# Variants of a minibinder against a Francisella Fe(2+)-trafficking protein

The target is the probable Fe(2+)-trafficking protein of Francisella tularensis subsp. tularensis.

Target sequence: MTKVFCKKYHQELDAIPFQPLPGELGKKIHNEISNKAWQAWLAHQTILINEYRLNLIEPKAKEFLKEEMHKFLFEGKEEKPEQFSEI

Starting binder sequence: LRRRINDALTLADQLLAALRLMKNARRRRRLQRAIRRSIRRARAAKRAVDANGIGDGDDPGEAGRRVRRALRRIAPVQQAVILYLLFYPNQ

Predicted structure:
Amino acid sequence: MTKVFCKKYHQELDAIPFQPLPGELGKKIHNEISNKAWQAWLAHQTILINEYRLNLIEPKAKEFLKEEMHKFLFEGKEEKPEQFSEI
Amino acid sequence: LRRRINDALTLADQLLAALRLMKNARRRRRLQRAIRRSIRRARAAKRAVDANGIGDGDDPGEAGRRVRRALRRIAPVQQAVILYLLFYPNQ
């Protein structure tokens, strides 16, 4: 099993099996993010879409999800559910 | 469990709507077929939810296990389509 030092969890964990996204961003994620962290983001992405009723046709919804992905994977904040429970 | 199935069906409808805007017809049809399969799974699970009186909470019986299995099969399909719509050019 290929290992990477996961920047989200700060430990050596199993890598994502294949580059998950195209281009330099996908290469960076593949090299720096564990499969565990990637799977957690995919689940969180679905939660964001449902909780915020995002419309994926809209460019702003896409940009919001891209920004949230970067924060989730690389900026170390994971307590977002409580922050979003306040209206 | 009921809410999770309903959310999956709502998301599937949104994904089909977004996929109609893809220019590449071969990829569009492939992704649409995958989403339609996930809709059939979700509808079968919804029938099991209705027939067994399953609510939003957990259900440890066989019917609940079938519903959870369906959700586990639906999730990765929808996740892959979302990623495709976000990160691949519409060409």
């Amino acid at each position: 099993m290929t290992k990477v030092f996961c920047k989200k969890y700060h430990q050596e964990l199993d890598a994502i099996p294949f580059q998950p996204l195209p281009g330099e961003l996908g290469k960076k994620i593949h090299n720096e993010i564990s499969n565990k962290a990637w799977q957690a983001w995919l689940a969180h992405q679905t939660i964001l879409i449902n909780e915020y009723r995002l419309n994926l046709i809209e460019p702003k919804a896409k940009e919001f999800l891209k920004e949230e992905m970067h924060k989730f994977l690389f900026e170390g904040k994971e307590e977002k559910p409580e922050q979003f429970s306040e209206i | 469990l009921r809410r999770r199935i309903n959310d999956a069906l709502t998301l599937a409808d949104q994904l089909l709507a977004a996929l109609r805007l893809m220019k590449n017809a071969r990829r569009r049809r492939r992704l649409q077929r995958a989403i339609r399969r996930s809709i059939r799974r979700a509808r079968a699970a919804k029938r099991a939810v209705d027939a067994n009186g399953i609510g939003d909470g957990d259900d440890p019986g066989e019917a609940g296990r079938r519903v959870r299995r369906a959700l586990r099969r639906i999730a990765p399909v929808q996740q892959a389509v979302i990623l495709y719509l976000l990160f691949y050019p519409n060409q």

All structures and outcomes described here are computed predictions, and none has been measured experimentally.

## Step 1: Leu31Phe, Leu86Val and Phe87Tyr

In binder helix 3, Leu86 rests on target Lys62 and Leu65, with a backbone hydrogen bond to Lys66, while Phe87 touches target Leu21, Lys66 and Met69. Binder Leu31, in helix 2, makes no lasting contact.

Predicted affinity increases, and this variant becomes the baseline. Tyr87 keeps the ring's contacts and adds a hydrogen bond to target Gln45. Val86 packs as leucine did but loses the backbone bond, and Phe31 stays unengaged. The new hydroxyl plausibly helps, although no change is isolated.

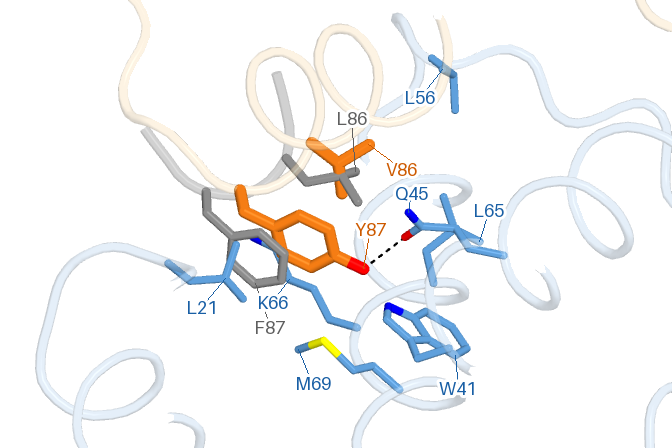
Phe87Tyr and Leu86Val, with old side chains gray, new ones orange and target residues, including Gln45, Leu65 and Met69, blue. Throughout, dashed lines are the polar contacts of just the one model drawn; the description keeps to bonds found in a majority of the models.

## Step 2: Leu1Phe and Ile82Trp

Ile82, in binder helix 3, sits against target Gln45, Ile49 and Leu56, whereas the terminal Leu1 has no steady partner.

The variant is expected to be a far weaker binder and is dropped. No reliable complex emerges, so contacts cannot be assigned. Tryptophan is probably too large for the space isoleucine fills.

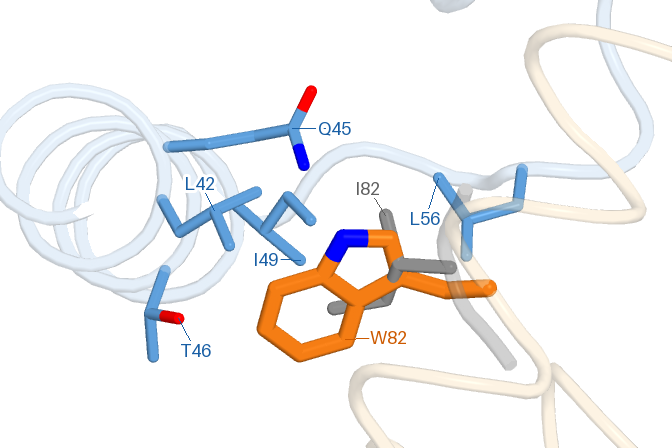
Ile82Trp beside target Gln45, Ile49 and Leu56.

## Step 3: Tyr84Gln and Leu85Ile

In binder helix 3, Tyr84 has no consistent contact, and the Leu85 backbone hydrogen-bonds to target Lys62.

The pair comes out slightly ahead in the prediction and is carried forward. Ile85 keeps that bond and reaches target Leu56, while Gln84 remains free. The added hydrophobic contact may explain the small gain.

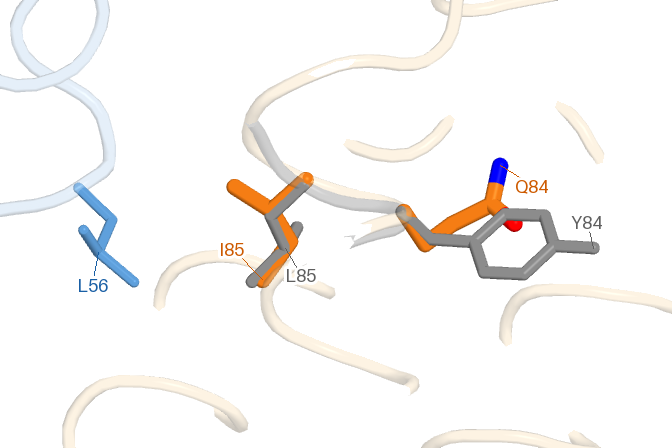
Leu85Ile and Tyr84Gln with target Leu56.

## Step 4: Arg4His, Ala17Arg and Asp59Ala

Binder Arg4 and Ala17 lie in helix 1 and Asp59 in a loop, and none steadily touches the target.

Predicted affinity is essentially unchanged, so the baseline stands. His4 meets target Phe84 and Ser85, while the other two stay unengaged. Contacts with the target's tail appear to be worth little.

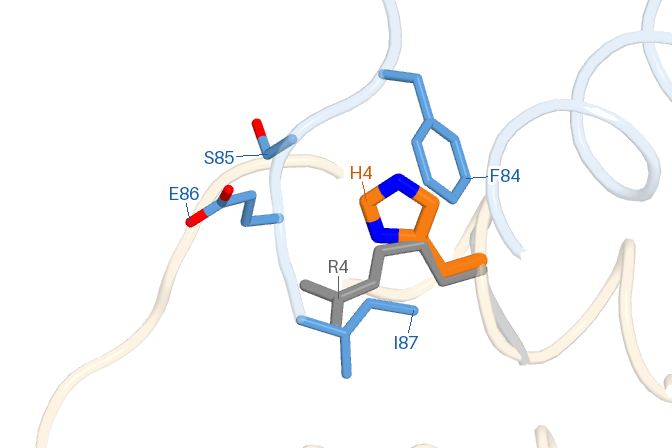
Arg4His near target Phe84 and Ser85.

## Step 5: Arg4His and Ala48Val

Arg4His is now paired with a change at Ala48, in binder helix 2. Neither original residue holds a target contact.

Together they are predicted to stabilize the complex slightly, and both enter the baseline. Neither new residue engages the target, so the contacts leave this gain unexplained.

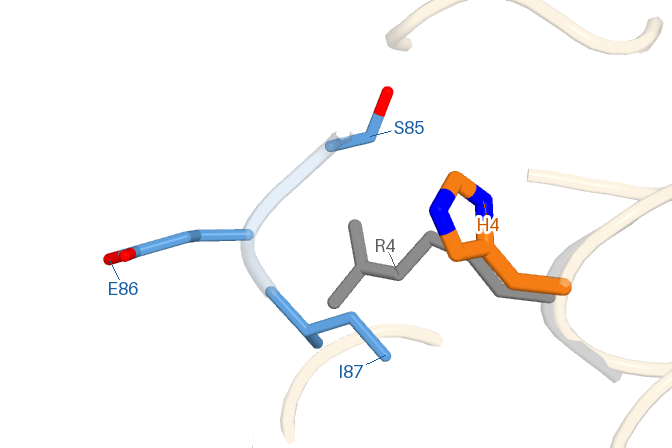
Arg4His with target Ser85, Glu86 and Ile87.

## Step 6: His4Arg and Gln79Glu

Gln79, in binder helix 3, leans on target Leu42, and binder His4 has no regular partner.

The variant comes out level in the prediction and is not adopted. Arg4 touches target Ile87, and Glu79 still meets Leu42. Glutamate's similar shape probably preserves the packing.

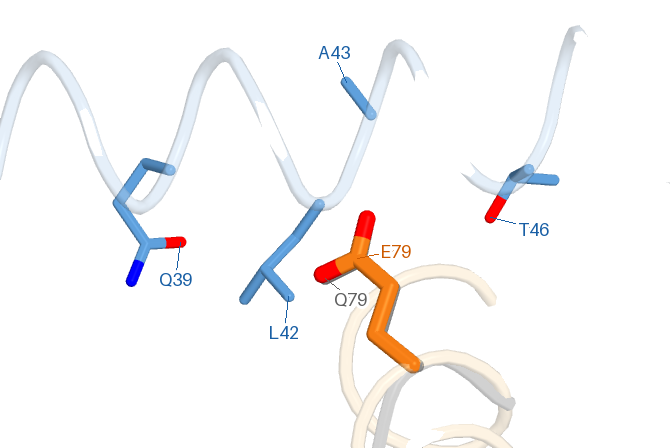
Gln79Glu near target Leu42 and Thr46.

## Step 7: Ala18Trp and Tyr88Met

Tyr88, in the binder's last loop, lies against target Leu21 and Pro22 and hydrogen-bonds to the Pro20 backbone. Ala18, in helix 1, grazes target Ile57.

Predicted affinity decreases, and the baseline is kept. Met88 retains only Pro22, and Trp18 still only brushes Ile57. Losing a flat ring against this proline-rich loop is a likely cause, though Trp18 may contribute.

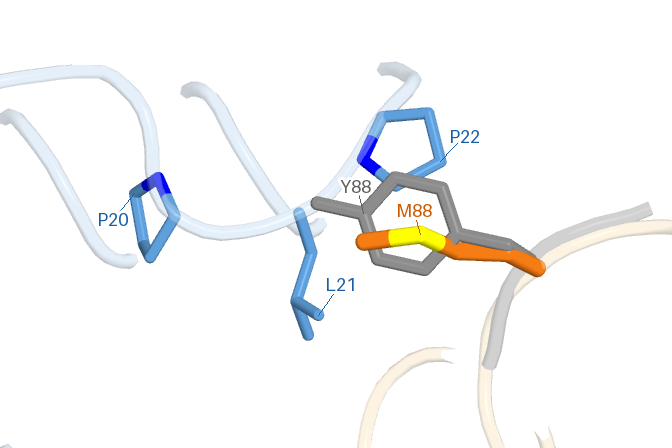
Tyr88Met beside target Pro20, Leu21 and Pro22.

## Step 8: Leu83Glu and Val86Leu

Leu83, in binder helix 3, covers target Trp38 and Leu42, while Val86 contacts target Lys62 and Leu65.

These changes are predicted to destabilize the complex greatly and are discarded. Glu83 shifts to target Leu21 and Pro22, and binder Ile82 loses target Ile49. Leu86 keeps valine's partners, so the likelier culprit is a charge placed on a hydrophobic patch.

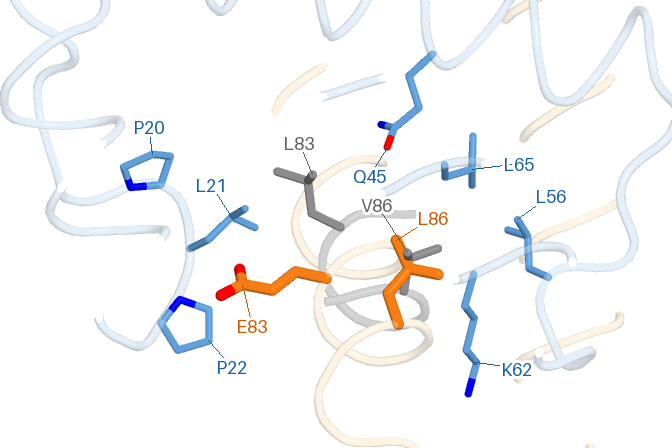
Leu83Glu and Val86Leu with target Leu21, Pro22, Lys62 and Leu65.

## Step 9: His4Arg and Asp7Ala

In binder helix 1, Asp7 touches target Asn50, and His4 is unengaged.

Predicted affinity holds about steady, leaving the baseline in place. Ala7 scarcely reaches Asn50, and Arg4 finds no lasting partner, which suggests that the aspartate's contact is dispensable.

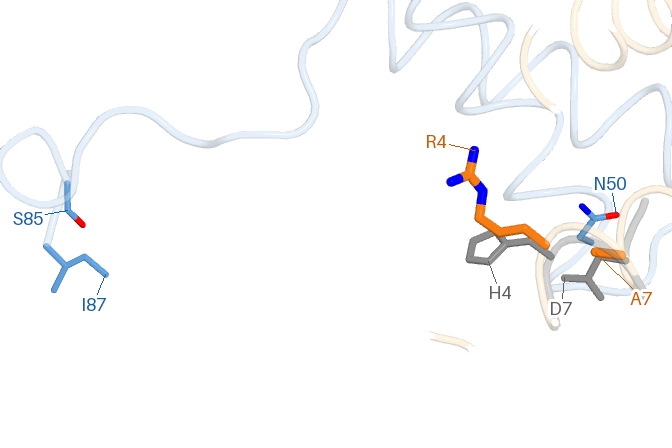
Asp7Ala and His4Arg with target Asn50, Ser85 and Ile87.

## Step 10: Gln14Asn and Gln79Asn

Gln14, in binder helix 1, hydrogen-bonds to the backbone of target Leu54 and Leu56 and rests against Asn55 and Leu56. Binder Gln79 touches target Leu42.

The variant is expected to bind about equally well and is not retained. Asn14 preserves both bonds, and Asn79 trades Leu42 for a hydrogen bond to target Thr46. The shorter amides seem adequate here.

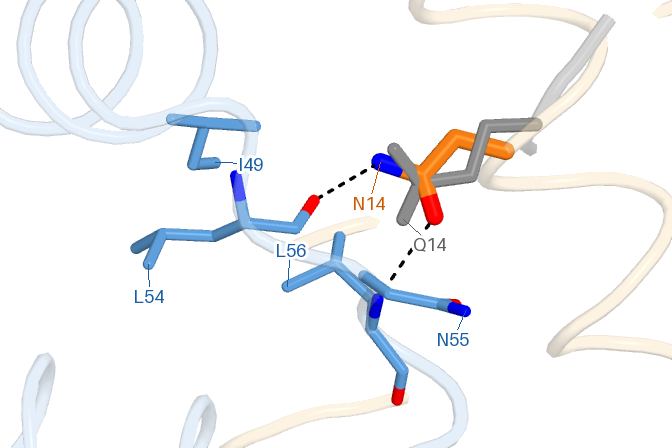
Gln14Asn beside target Leu54, Asn55 and Leu56.

## Step 11: Gln79Ser, Tyr87Met and Tyr88Phe

Binder Gln79 contacts target Leu42. Besides their ring packing, Tyr87 hydrogen-bonds to target Gln45 and Tyr88 to the target Pro20 backbone.

This combination comes out far behind in the prediction and is rejected. Ser79 still touches Leu42, and Phe88 keeps its packing without the bond. Met87 loses Gln45 entirely. Removing both ring and hydroxyl at position 87 may be the main cost, but the effects are not separated.

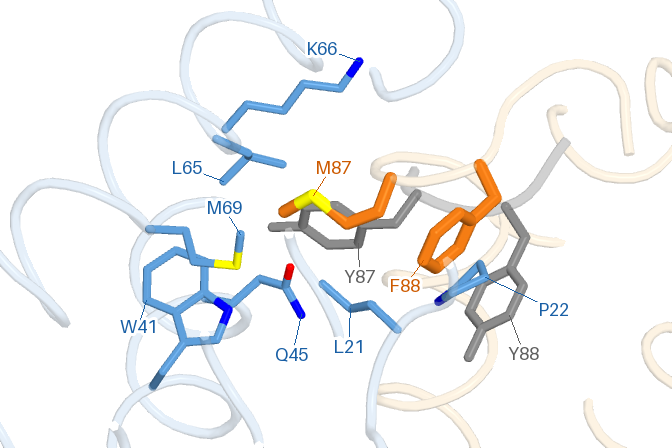
Tyr87Met and Tyr88Phe with target Leu21, Pro22, Gln45 and Met69.

## Step 12: Gln14Asn, Val86Leu and Tyr87Phe

Binder Gln14 bonds to the target backbone at Leu54 and Leu56, Val86 meets target Lys62 and Leu65, and Tyr87 bonds to target Gln45.

A weaker binder is expected, so the baseline remains. Asn14 keeps its bonds and Leu86 its packing, but Phe87 loses Gln45. Since Asn14 is tolerated in step 10, undoing the step 1 changes at positions 86 and 87 is the probable cause.

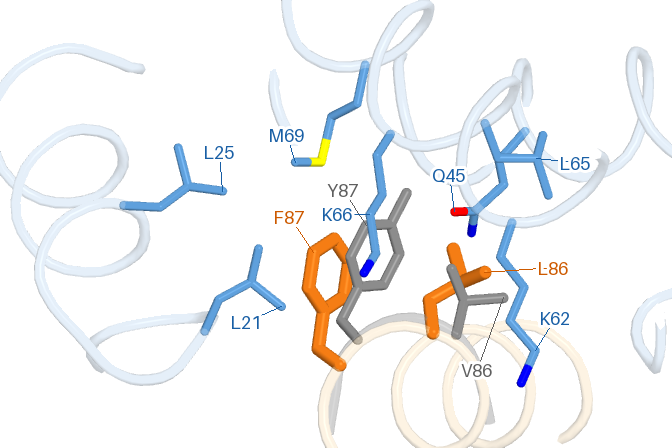
Tyr87Phe and Val86Leu with target Gln45, Lys62, Leu65 and Lys66.

## Step 13: His4Phe and Tyr88Phe

Binder His4 lacks a steady contact, while Tyr88 engages the target loop from Pro20 to Pro22.

The prediction shows no appreciable difference, and neither change is kept. Phe4 is unengaged, and Phe88 stays on target Leu21 and Pro22 without the Pro20 bond. The ring therefore seems more important than its hydroxyl, making Phe88 an unlikely main cause in step 11.

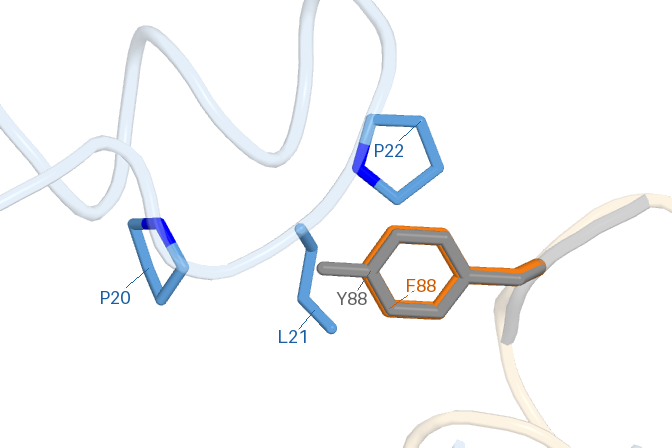
Tyr88Phe beside target Pro20, Leu21 and Pro22.

## Step 14: Arg3Glu and Leu11Asn

In binder helix 1, Leu11 lightly brushes target Thr46, Ile49 and Asn50, and Arg3 has no persistent partner.

The pair is predicted to destabilize the complex and is set aside. Asn11 hydrogen-bonds to Asn50, while Glu3 makes no steady contact. The bond may not repay the loss of a hydrophobic, helix-favoring leucine, although the charge reversal could also matter.

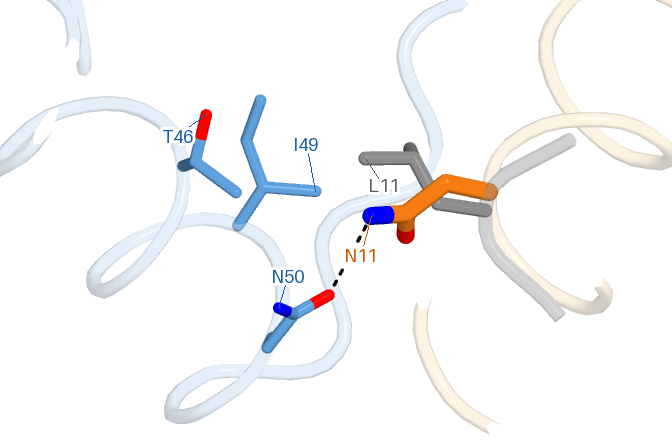
Leu11Asn near target Thr46, Ile49 and Asn50.

## Step 15: Arg3Lys, Gln79Ile and Val86Trp

Binder Val86 sits against target Lys62 and Leu65, Gln79 touches target Leu42, and Arg3 is free.

Predicted affinity decreases sharply, and the baseline is unchanged. Ile79 keeps Leu42, and Lys3 forms a salt bridge with target Glu51 but approaches the like-charged Arg53. Trp86 additionally reaches target Gln45 and Lys66, while binder Ile82, Gln14 and Leu21 lose packing. The bulky indole plausibly pushes the binder out of position.

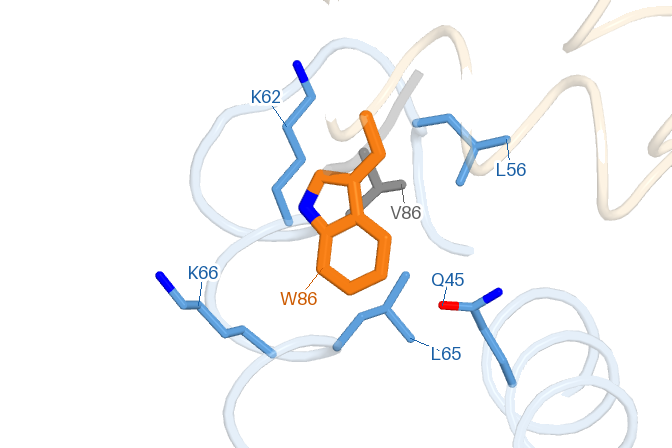
Val86Trp among target Gln45, Lys62, Leu65 and Lys66.

## Step 16: Arg68Tyr and Tyr88Ile

Arg68, in binder helix 3, just reaches target Ile87, and Tyr88 lies along target Pro20, Leu21 and Pro22.

The variant falls behind in the prediction and is not carried forward. Tyr68 remains marginal, and Ile88 holds only Pro22. The resemblance to Met88 supports a preference for an aromatic ring here.

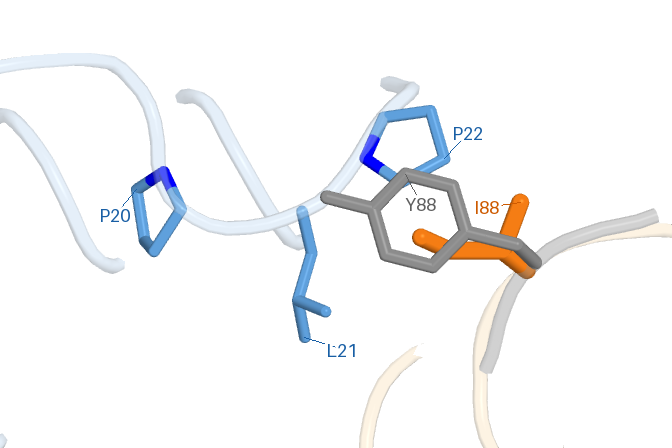
Tyr88Ile beside target Pro20, Leu21 and Pro22.

## The final design and what the predictions favor

The best design is the baseline from step 5, which is expected to be a far stronger binder than the start. It carries Arg4His, Leu31Phe, Ala48Val, Tyr84Gln, Leu85Ile, Leu86Val and Phe87Tyr.

Final sequence: LRRHINDALTLADQLLAALRLMKNARRRRRFQRAIRRSIRRARAAKRVVDANGIGDGDDPGEAGRRVRRALRRIAPVQQAVILQIVYYPNQ

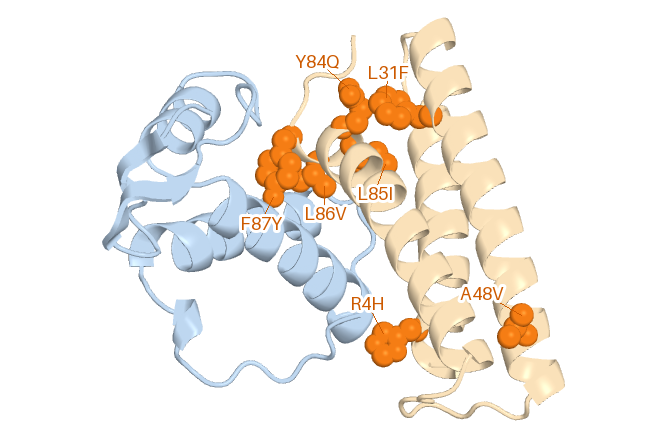
The final complex, with the target pale blue, the binder pale orange and side chains that differ from the start as orange spheres.

Binder helix 3 and the following loop carry most of the modelled interface. Because changes come in groups, individual preferences are inferred. The predictions favor medium-sized hydrophobic residues at position 82, against target Ile49 and Leu56, and at 83, against target Trp38 and Leu42. They also favor a compact valine at 86, a tyrosine at 87 that bonds to target Gln45, and an aromatic ring at 88 on target Leu21 and Pro22.

In helix 1, either amide at position 14 can bond to the target backbone, and leucine appears preferable to asparagine at 11. Binder positions 4, 7 and 79 tolerate some variation. The predictions argue against tryptophan at 82 or 86, a negative charge at 83 and non-aromatic residues at 87 or 88, and they show little reward for extra contacts with the target's tail.